The target was the sulfur carrier protein ThiS from Bacillales: MKIHVNGEAAHIPSGVESIVQLLEYYQLDPKMVIVERNRAILEKELYDETMLEEGDSLELVHFVSGG

The starting binder was an antibody Fv: VH: QVQLVQSGAEVKKPGSSVKVSCKASGYTFDDYPIHWVRQAPGQGLEWIGYILTLLDVIEYNQNFKDKATITADESTNTAYMELSSLRSEDTAFYFCARADDFGHYWGQGTTVTVSS VL: DIQLTQSPSSLSASVGDRVTMSCKSSQSLSNFLSPHTYLAWYQQKPGKAPKLLIYWASTLESGVPSRFSGSGSGTDFTLTISSLQPEDIATYYCHQGLSTWTFGGGTKLEIK

Computed backbone of the complex, before any changes:
């Protein structure tokens, strides 16, 4: 599957289907990430049920806790 | 600029509770996680949990889920950590800290002593 | 959960020695959105808050003496003191800060 993440083309493995699975694949804590999908803010409560689609455009903003 | 100032030392009896405060200044309180860390005498550092007010997130170390309650008051830029059902092994230094891509800041520490 | 294993647990060396200590992570300390590795090194003396020495695995904190350096990538990290000084007597902790926090068990450094 091909999508765009923060303006960059990304090829996503077939086992990664939902927004929450994408964030975990990227080693991001879903609780600390704001997702904008196709120009709309996605509520965190929807991350596990929102499925990736070919050509999706995602903007991810994360809050890293240091180190 | 950025400061984390903790409440003073506490001496408590077993079975009671204690609430330690961490007042933040010099930055936008809601935008950065505040972490709590414990260190028993002669022991290592243990992470307790954090609060990130902007996203309404509170996370705990599994070992502290039934011991610690982390809260914040955004109007006073103050994070709190409450310890319940105190036991002698809860005697420790307690720190609040902020560490992220923009800086690393530690409170001065609060001694909690639990003795009968 | 991310585990950090420090070795050795204690270390004794002479003033002027090159001192190294290890921290091993159970997993990568990076994420897709950042170029940084979220491994830090802290120095702690009794009764004091930890003092940051190294962040992002190898970046020296402002005001920290240049004899301190961090290296490593992936899951294996090293703190080095190029010439040990008497004031370096402390316990050293590695720390990961991807989201939740983990501290290593510490390396206690003593002067012979």
């Amino acid at each position: 599957m091909k999508i765009h993440v923060n303006g960059e083309a990304a090829h996503i493995p077939s086992g990664v289907e939902s927004i929450v699975q994408l964030l975990e694949y990227y080693q991001l804590d879903p609780k600390m990430v704001i997702v904008e999908r196709n120009r709309a803010i996605l509520e965190k409560e929807l991350y596990d049920e929102t499925m990736l689609e070919e050509g999706d455009s995602l903007e991810l903003v994360h809050f890293v806790s240091g180190g | 600029q950025v400061q984390l100032v903790q409440s003073g030392a506490e001496v408590k009896k077993p079975g009671s509770s204690v609430k330690v405060s961490c007042k933040a200044s010099g930055y936008t309180f809601d935008d950065y996680p505040i972490h709590w860390v414990r260190q028993a005498p002669g022991q290592g550092l243990e992470w307790i949990g954090y609060i990130l007010t902007l996203l309404d997130v509170i996370e705990y170390n599994q070992n502290f889920k039934d011991k610690a309650t982390i809260t914040a008051d955004e109007s006073t830029n103050t994070a709190y950590m409450e310890l319940s059902s105190l036991r002698s092994e809860d005697t420790a230094f307690y720190f609040c800290a902020r560490a992220d891509d923009f800086g690393h800041y530690w409170g001065q520490g609060t001694t909690v002593t639990v003795s009968s | 959960d991310i585990q950090l294993t420090q070795s050795p647990s204690s270390l004794s060396a002479s003033v002027g020695d090159r001192v190294t200590m290890s921290c091993k992570s159970s997993q990568s300390l990076s994420n897709f959105l950042s170029p940084h590795t979220y491994l830090a090194w802290y120095q702690q003396k009794p009764g004091k808050a930890p003092k940051l020495l190294i962040y992002w695995a190898s970046t020296l904190e402002s005001g920290v003496p240049s004899r301190f350096s961090g290296s490593g990538s992936g899951t294996d990290f090293t703190l080095t003191i190029s010439s040990l000084q008497p004031e370096d007597i402390a316990t050293y902790y590695c720390h990961q800060g991807l989201s939740t926090w983990t501290f290593g068990g510490g390396t206690k450094l003593e002067i012979k």

HC and LC mark heavy- and light-chain residues, numbered sequentially along each chain; residues without a prefix belong to the target. All structures and binding effects here were computed, and none was measured.

The site centred on the target's C-terminal tail, F63 to G67. CDR-H3 and the light-chain loops surrounded its last residues, largely through backbone hydrogen bonds. CDR-H2 lay against K31, M32, I34 and F63, while CDR-L1 reached Y26 to L28 and the strand residues V5, L60 and H62. Each variant was compared with the template, the best design up to that point.

## Variant 1: CDR-H2 and CDR-L1

HC L54Q + LC S30K + LC L33I ranked worse than the starting design. HC L54 had rested against F63, LC L33 against L28, L60 and H62, and the LC S30 backbone had hydrogen-bonded to Q27. No reliable pose emerged, so the new contacts are unknown. Putting a polar amide beside F63 or reshaping the leucine at LC 33 could each have disturbed hydrophobic packing.

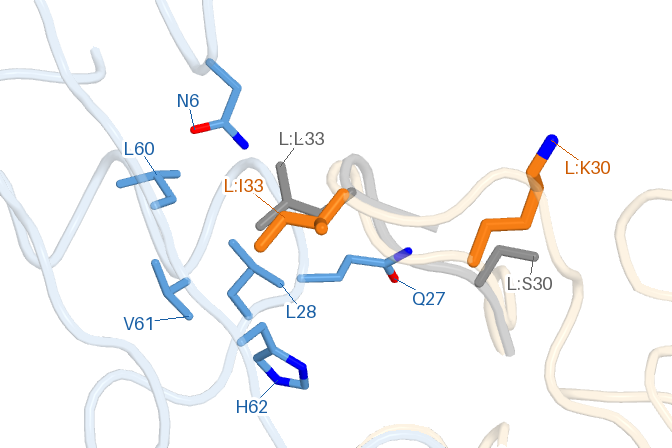
LC L33I and LC S30K near target Q27, L28, L60 and H62, with old side chains gray, new ones orange and target residues blue. The close-ups each come from a single predicted structure, whose polar contacts are dashed; the description keeps to bonds found in a majority of the models.

## Variant 2: HC 52 and LC 38

Predicted binding was weaker with HC L52S + LC Y38K, and the complex could not be modelled with confidence. HC L52 had contacted F63, and the LC Y38 ring had covered V64, G66 and G67. Both substitutions plausibly removed nonpolar surface from around the tail.

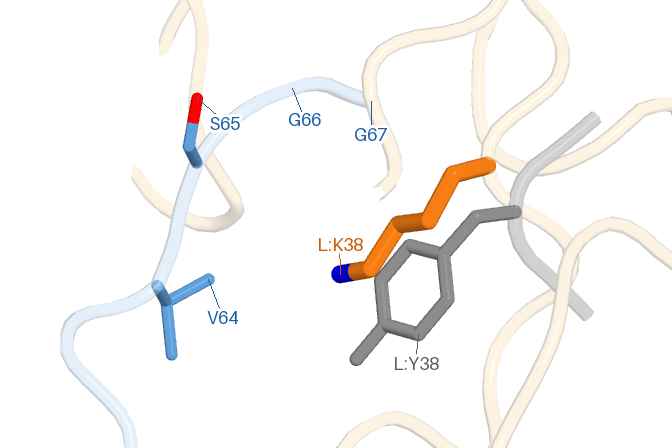
LC Y38K beside target V64 to G67.

## Variant 3: along CDR-L1

LC N31V + LC Y38L + LC L39S underperformed in silico. In the template, LC N31 lay against Q27 and L28, LC Y38 flanked the tail, and the LC L39 backbone bonded to that of G67. Without a trustworthy pose, the loss could not be traced to any one of these.

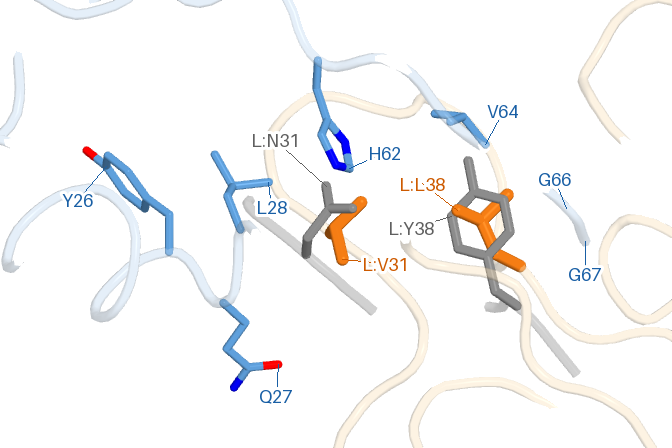
LC Y38L and LC N31V with target Y26 to L28, V64, G66 and G67.

## Variant 4: LC 30

LC S30G was predicted to be neutral, and the template was kept. Glycine preserved the hydrogen bond to Q27, which came from the backbone and needed no serine side chain.

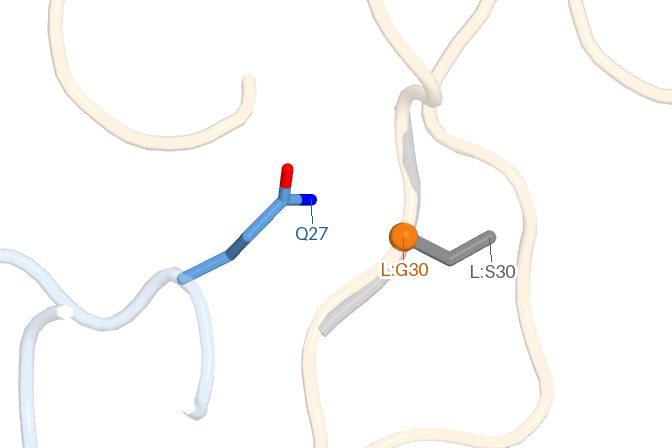
LC S30G next to target Q27.

## Variant 5: around the tail

Predicted affinity was lower for LC Y38A + LC L39N + LC G97A, whose pose was uncertain. Alanine removed the ring that had covered the tail. LC L39 had made a backbone bond to G67, and LC G97 to S65 and G66. Such bonds depend on a close approach, which even an added methyl at LC 97 might have hindered.

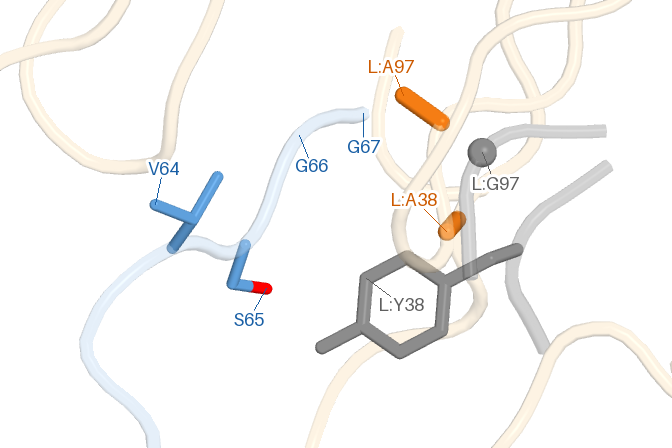
LC G97A and LC Y38A around target V64 to G67.

## Variant 6: HC 52 and LC 32

HC L52I + LC F32L ranked better and became the template. The isoleucine kept the F63 contact and added M32. LC L32 retained the backbone bond and packing with Y26 but traded V5 for Q27, and its neighbour LC L33 now reached Y26 too. Both positions stayed hydrophobic, suggesting a better fit of shape, though their contributions were not separated.

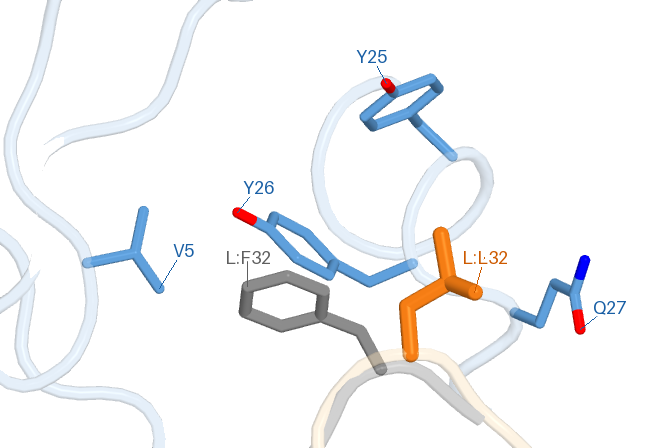
LC F32L among target V5, Y25, Y26 and Q27.

## Variant 7: light-chain tyrosines

LC Y38Q + LC Y55A was predicted to be deleterious. The glutamine contacted only G66, where tyrosine had also covered V64 and G67. Framework position LC 55 merely grazed G67 before and after. The LC L39 backbone bond to G67 and the LC L32 contact with Q27 also disappeared, hinting that one or both rings helped hold CDR-L1 in place.

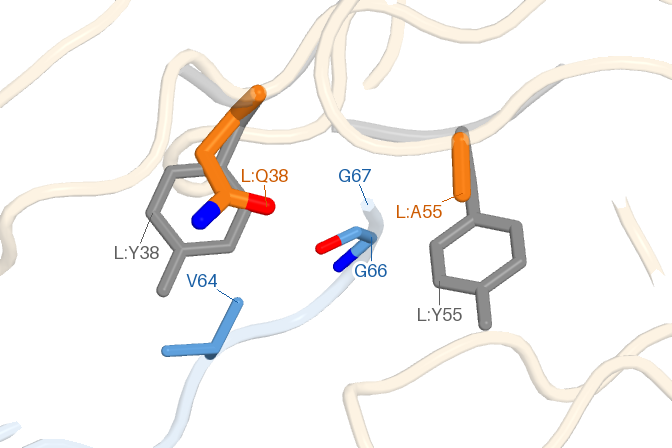
LC Y38Q and LC Y55A near target V64, G66 and G67.

## Variant 8: CDR-L1 and the framework

LC N31I + LC Y38L + LC Y55L ranked far worse and yielded no dependable pose. It replaced the amide beside Q27 and L28, and both tyrosines near G67, with aliphatic groups. Hydrophobicity alone apparently did not suffice here; flat rings or polar groups may have mattered.

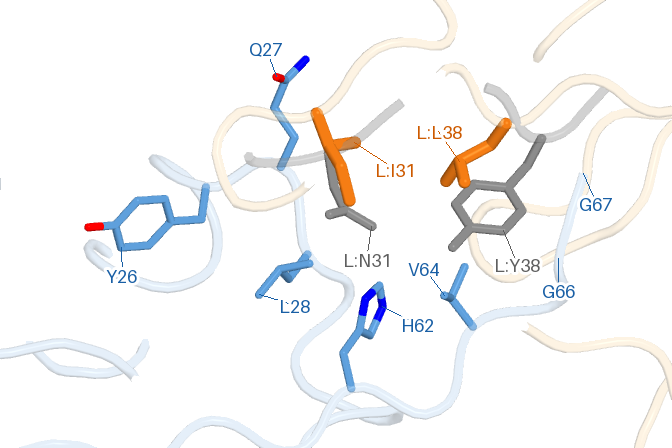
LC N31I and LC Y38L with target Y26 to L28, V64, G66 and G67.

## Variant 9: CDR-H2 and CDR-L3

With HC I52L + LC L98Y, predicted binding was much weaker. The restored HC leucine contacted I34 and F63 in place of M32 and F63. LC 98, previously at the fringe of H62, V64 and S65, gained hydrogen bonds to the Q27 backbone and to H62.

Despite these and other new contacts, HC L54 lost F63, and HC L55 lost M32 and its backbone bond to K44. The bulky tyrosine may have shifted the target, buying new bonds at the expense of CDR-H2 packing.

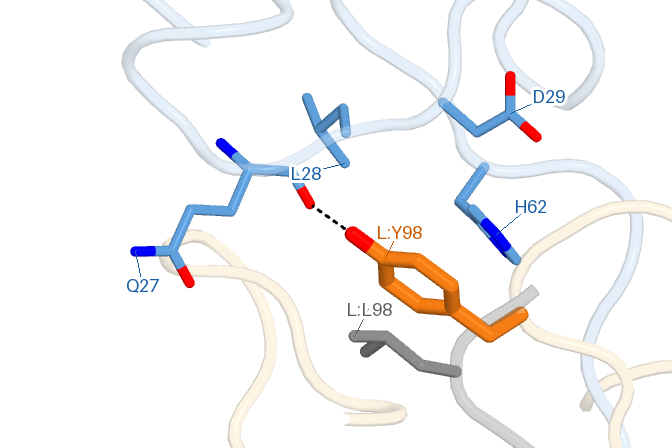
LC L98Y near target Q27, L28, D29 and H62.

## Variant 10: LC 30 on the current template

LC S30G outperformed the template in silico and was carried forward. Serine and glycine both only brushed Q27, so the contacts did not explain the gain. The same substitution had been neutral in variant 4; perhaps added flexibility helped once LC L32 was nearby.

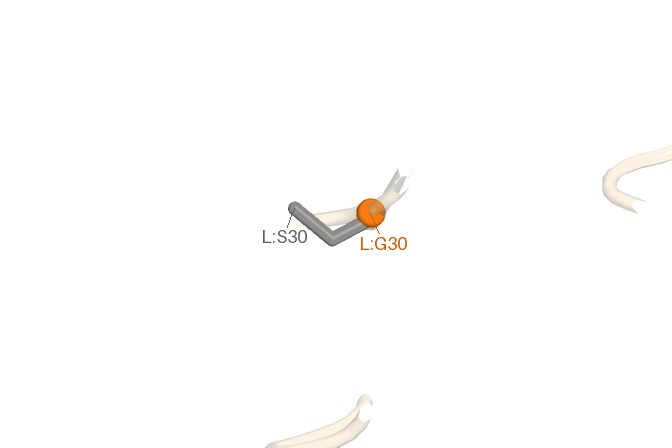
LC S30G, with no target residue close enough to be drawn.

## Variant 11: HC 99 and LC 39

HC A99Y + LC L39T left predicted affinity essentially unchanged and was not adopted. At HC 99, a backbone bond to G66 gave way to packing against S65 and G66, while HC I52 lost F63. Threonine kept the LC 39 backbone bond to G67. Gains and losses may have cancelled.

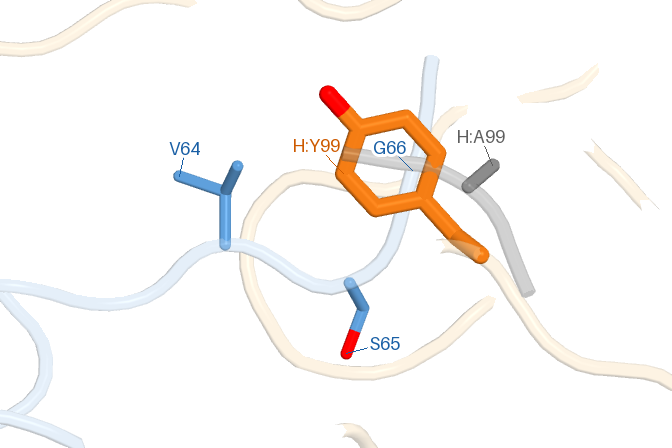
HC A99Y beside target V64, S65 and G66.

## Variant 12: CDR-L1 and CDR-L3

LC T37Y + LC W101S underperformed badly in silico. LC T37 had skimmed G67, and the tyrosine found no lasting contact. LC W101 had both lain against S65 and bonded to its backbone, whereas serine offered only a hydrogen bond.

HC H35 and LC H95 picked up tail contacts, but G66 lost its backbone bonds to HC A99 and LC G97, and LC Y38 lost G67. The indole may have been a wall that kept the tail aligned.

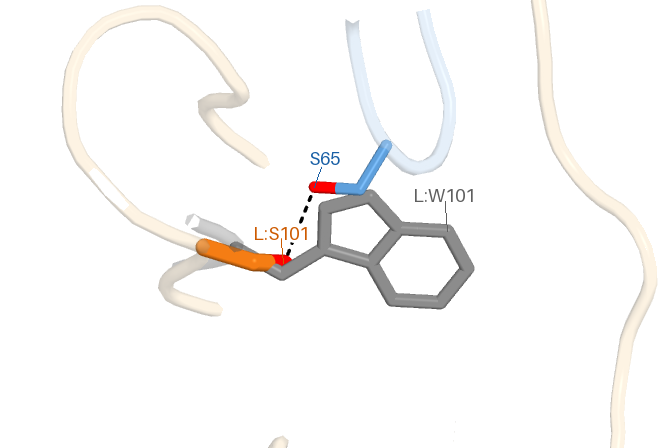
LC W101S at target S65, with the old binder laid onto the new pose.

## Variant 13: HC 50

HC Y50F ranked level with the template, which was retained. Either ring sat against M32, so the hydroxyl appeared dispensable.

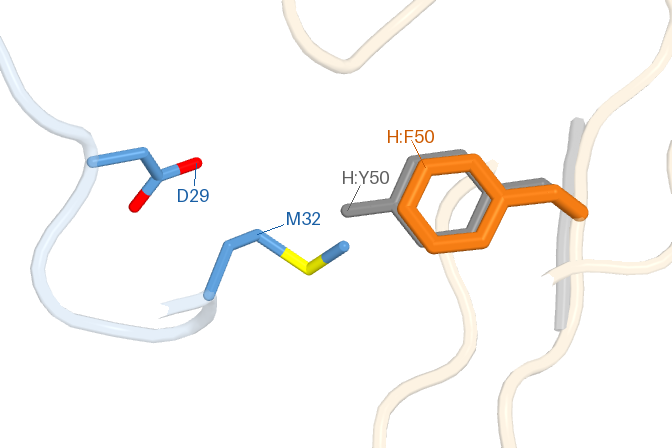
HC Y50F near target D29 and M32.

## Variant 14: HC 101

HC D101F was predicted to be strongly deleterious. The aspartate had only grazed V64, and phenylalanine only grazed G67. Yet the HC A99 bond to G66, the LC L39 bond to G67 and LC Y38 packing with G67 all vanished, despite new bonds to S65 and an HC L54 contact with I34. Swapping a small acid for a large ring probably altered CDR-H3 and displaced the tail.

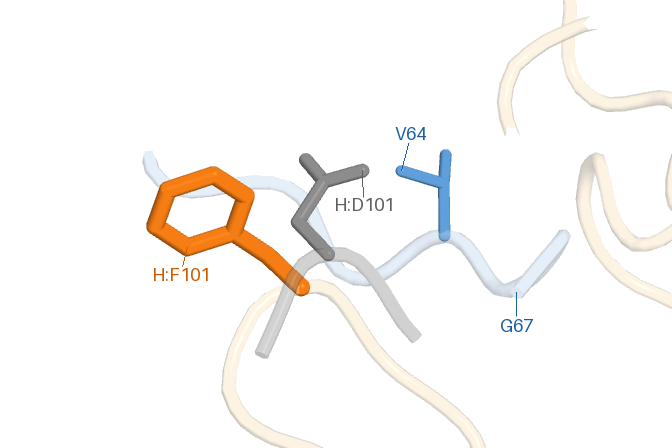
HC D101F with target V64 and G67.

## Variant 15: HC 50 and LC 33

Predicted affinity was much lower for HC Y50L + LC L33D, and no convincing pose was found. HC 50 lost the ring that had met M32. LC L33 had nestled among Y26, L28 and L60, where a carboxylate would be costly to bury. That seemed the likelier cause, although neither substitution was tested alone.

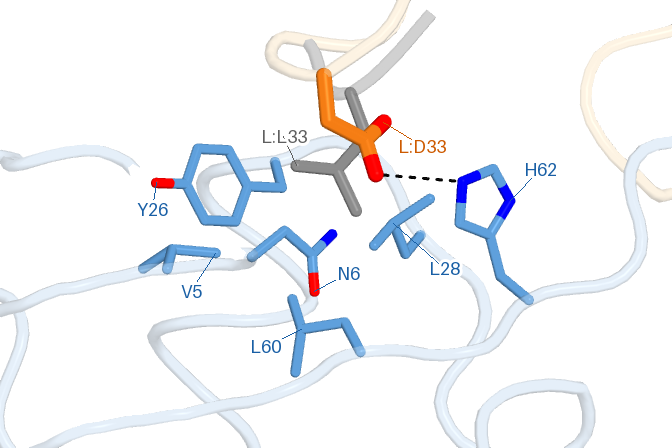
LC L33D amid target V5, N6, Y26, L28, L60 and H62.

## Variant 16: CDR-H1 and CDR-H2

HC P33N + HC Y50F + HC I58L ranked far better and became the template. HC F50 kept the M32 contact, HC 33 went from brushing M32 and S65 to brushing V64 and S65, and HC 58 made no stable target contact in either form.

Elsewhere, HC H104 gained G66 and LC A40 formed a backbone bond with G67, although HC E59 came close to the like-charged D29. Since HC Y50F alone had been neutral, the gain probably required HC P33N, HC I58L or both, perhaps through loop adjustments that seated the tail better.

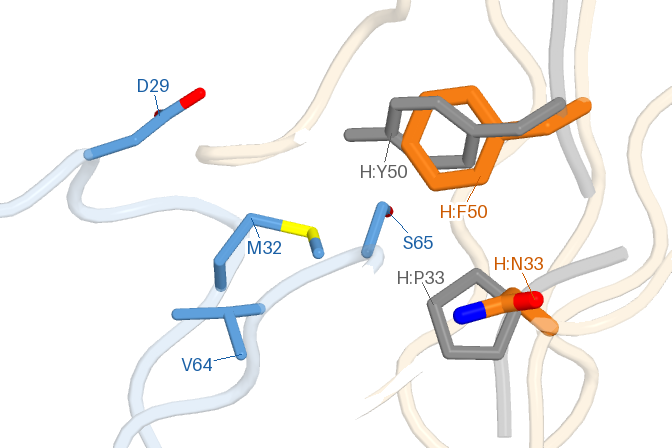
HC Y50F and HC P33N near target D29, M32, V64 and S65.

## Variant 17: HC 29

HC F29Y made no appreciable difference to predicted binding and was left out. Neither ring engaged the target consistently. HC H104 and LC A40 lost interactions with G67, possibly offset by a new LC H95 contact with G66 and by HC E59 moving away from D29.

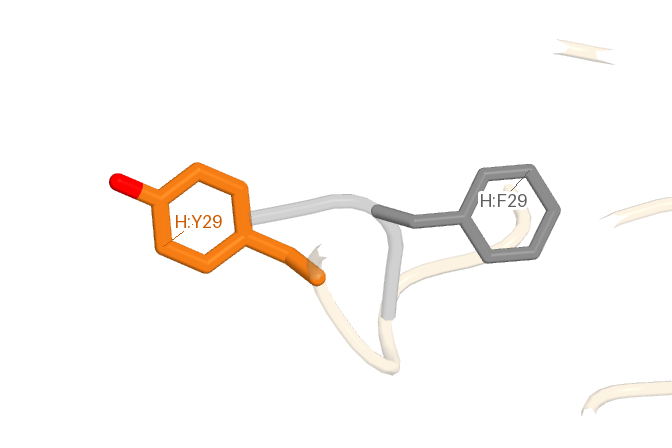
HC F29Y, with no target residue near enough to be drawn.

## Variant 18: CDR-L1 and CDR-L2

LC N31V + LC L39Y + LC A57Q ranked far worse. Valine only skimmed L28, where asparagine had rested against Q27 and L28. LC Y39 kept the backbone bond to G67, and LC 57 stayed peripheral. However, LC L32 lost its Y26 backbone bond and Q27 contact, and HC H104 lost G67. The asparagine may have supported the shape of CDR-L1, though the two bulkier residues could also have distorted it.

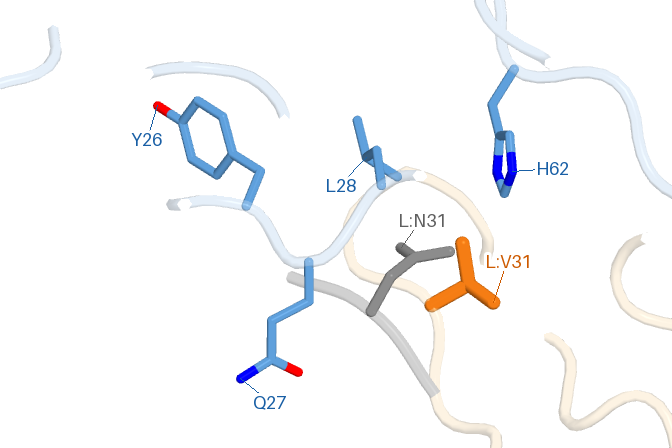
LC N31V near target Y26, Q27, L28 and H62.

## The overall result

Variant 16 was the best design, carrying HC P33N + HC Y50F + HC L52I + HC I58L + LC S30G + LC F32L. It ranked far better than the start, with a confidently modelled interface.

Its sequence was: VH: QVQLVQSGAEVKKPGSSVKVSCKASGYTFDDYNIHWVRQAPGQGLEWIGFIITLLDVLEYNQNFKDKATITADESTNTAYMELSSLRSEDTAFYFCARADDFGHYWGQGTTVTVSS VL: DIQLTQSPSSLSASVGDRVTMSCKSSQSLGNLLSPHTYLAWYQQKPGKAPKLLIYWASTLESGVPSRFSGSGSGTDFTLTISSLQPEDIATYYCHQGLSTWTFGGGTKLEIK

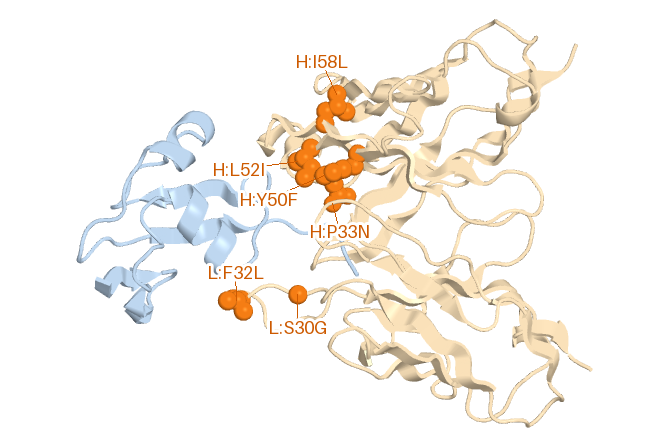
The whole final complex, with the target pale blue, the binder pale orange and side chains that differ from the start as orange spheres.

Above all, the predictions favored a snug channel for the target's tail. G66 and G67 have no side chains to grip, and recognition of S65 to G67 relied heavily on the backbones of HC A99 and LC L39, A40, W56, G97 and S99. Aromatic side chains at HC H35, HC H104, LC Y38 and LC W101 lined the channel. Every variant replacing LC Y38 ranked worse, though each carried other substitutions.

On either side, the predictions favored hydrophobic packing: a ring at HC 50 and leucines at HC 54 and 55 for M32, I34 and F63, and leucines at LC 32 and 33 for Y26, L28 and L60. LC N31 rested against Q27 and L28, and HC E59 supplied a salt bridge to K31, albeit close to D29.

The results argued against polar or charged residues in those hydrophobic patches, aliphatic replacements for LC N31, a small residue at LC 101, and large rings at HC 101 or LC 98. Only HC D101F was isolated among these, so the rest remain inferences. The predicted gains came from modest changes in and around the loops that preserved the backbone bonds to the tail.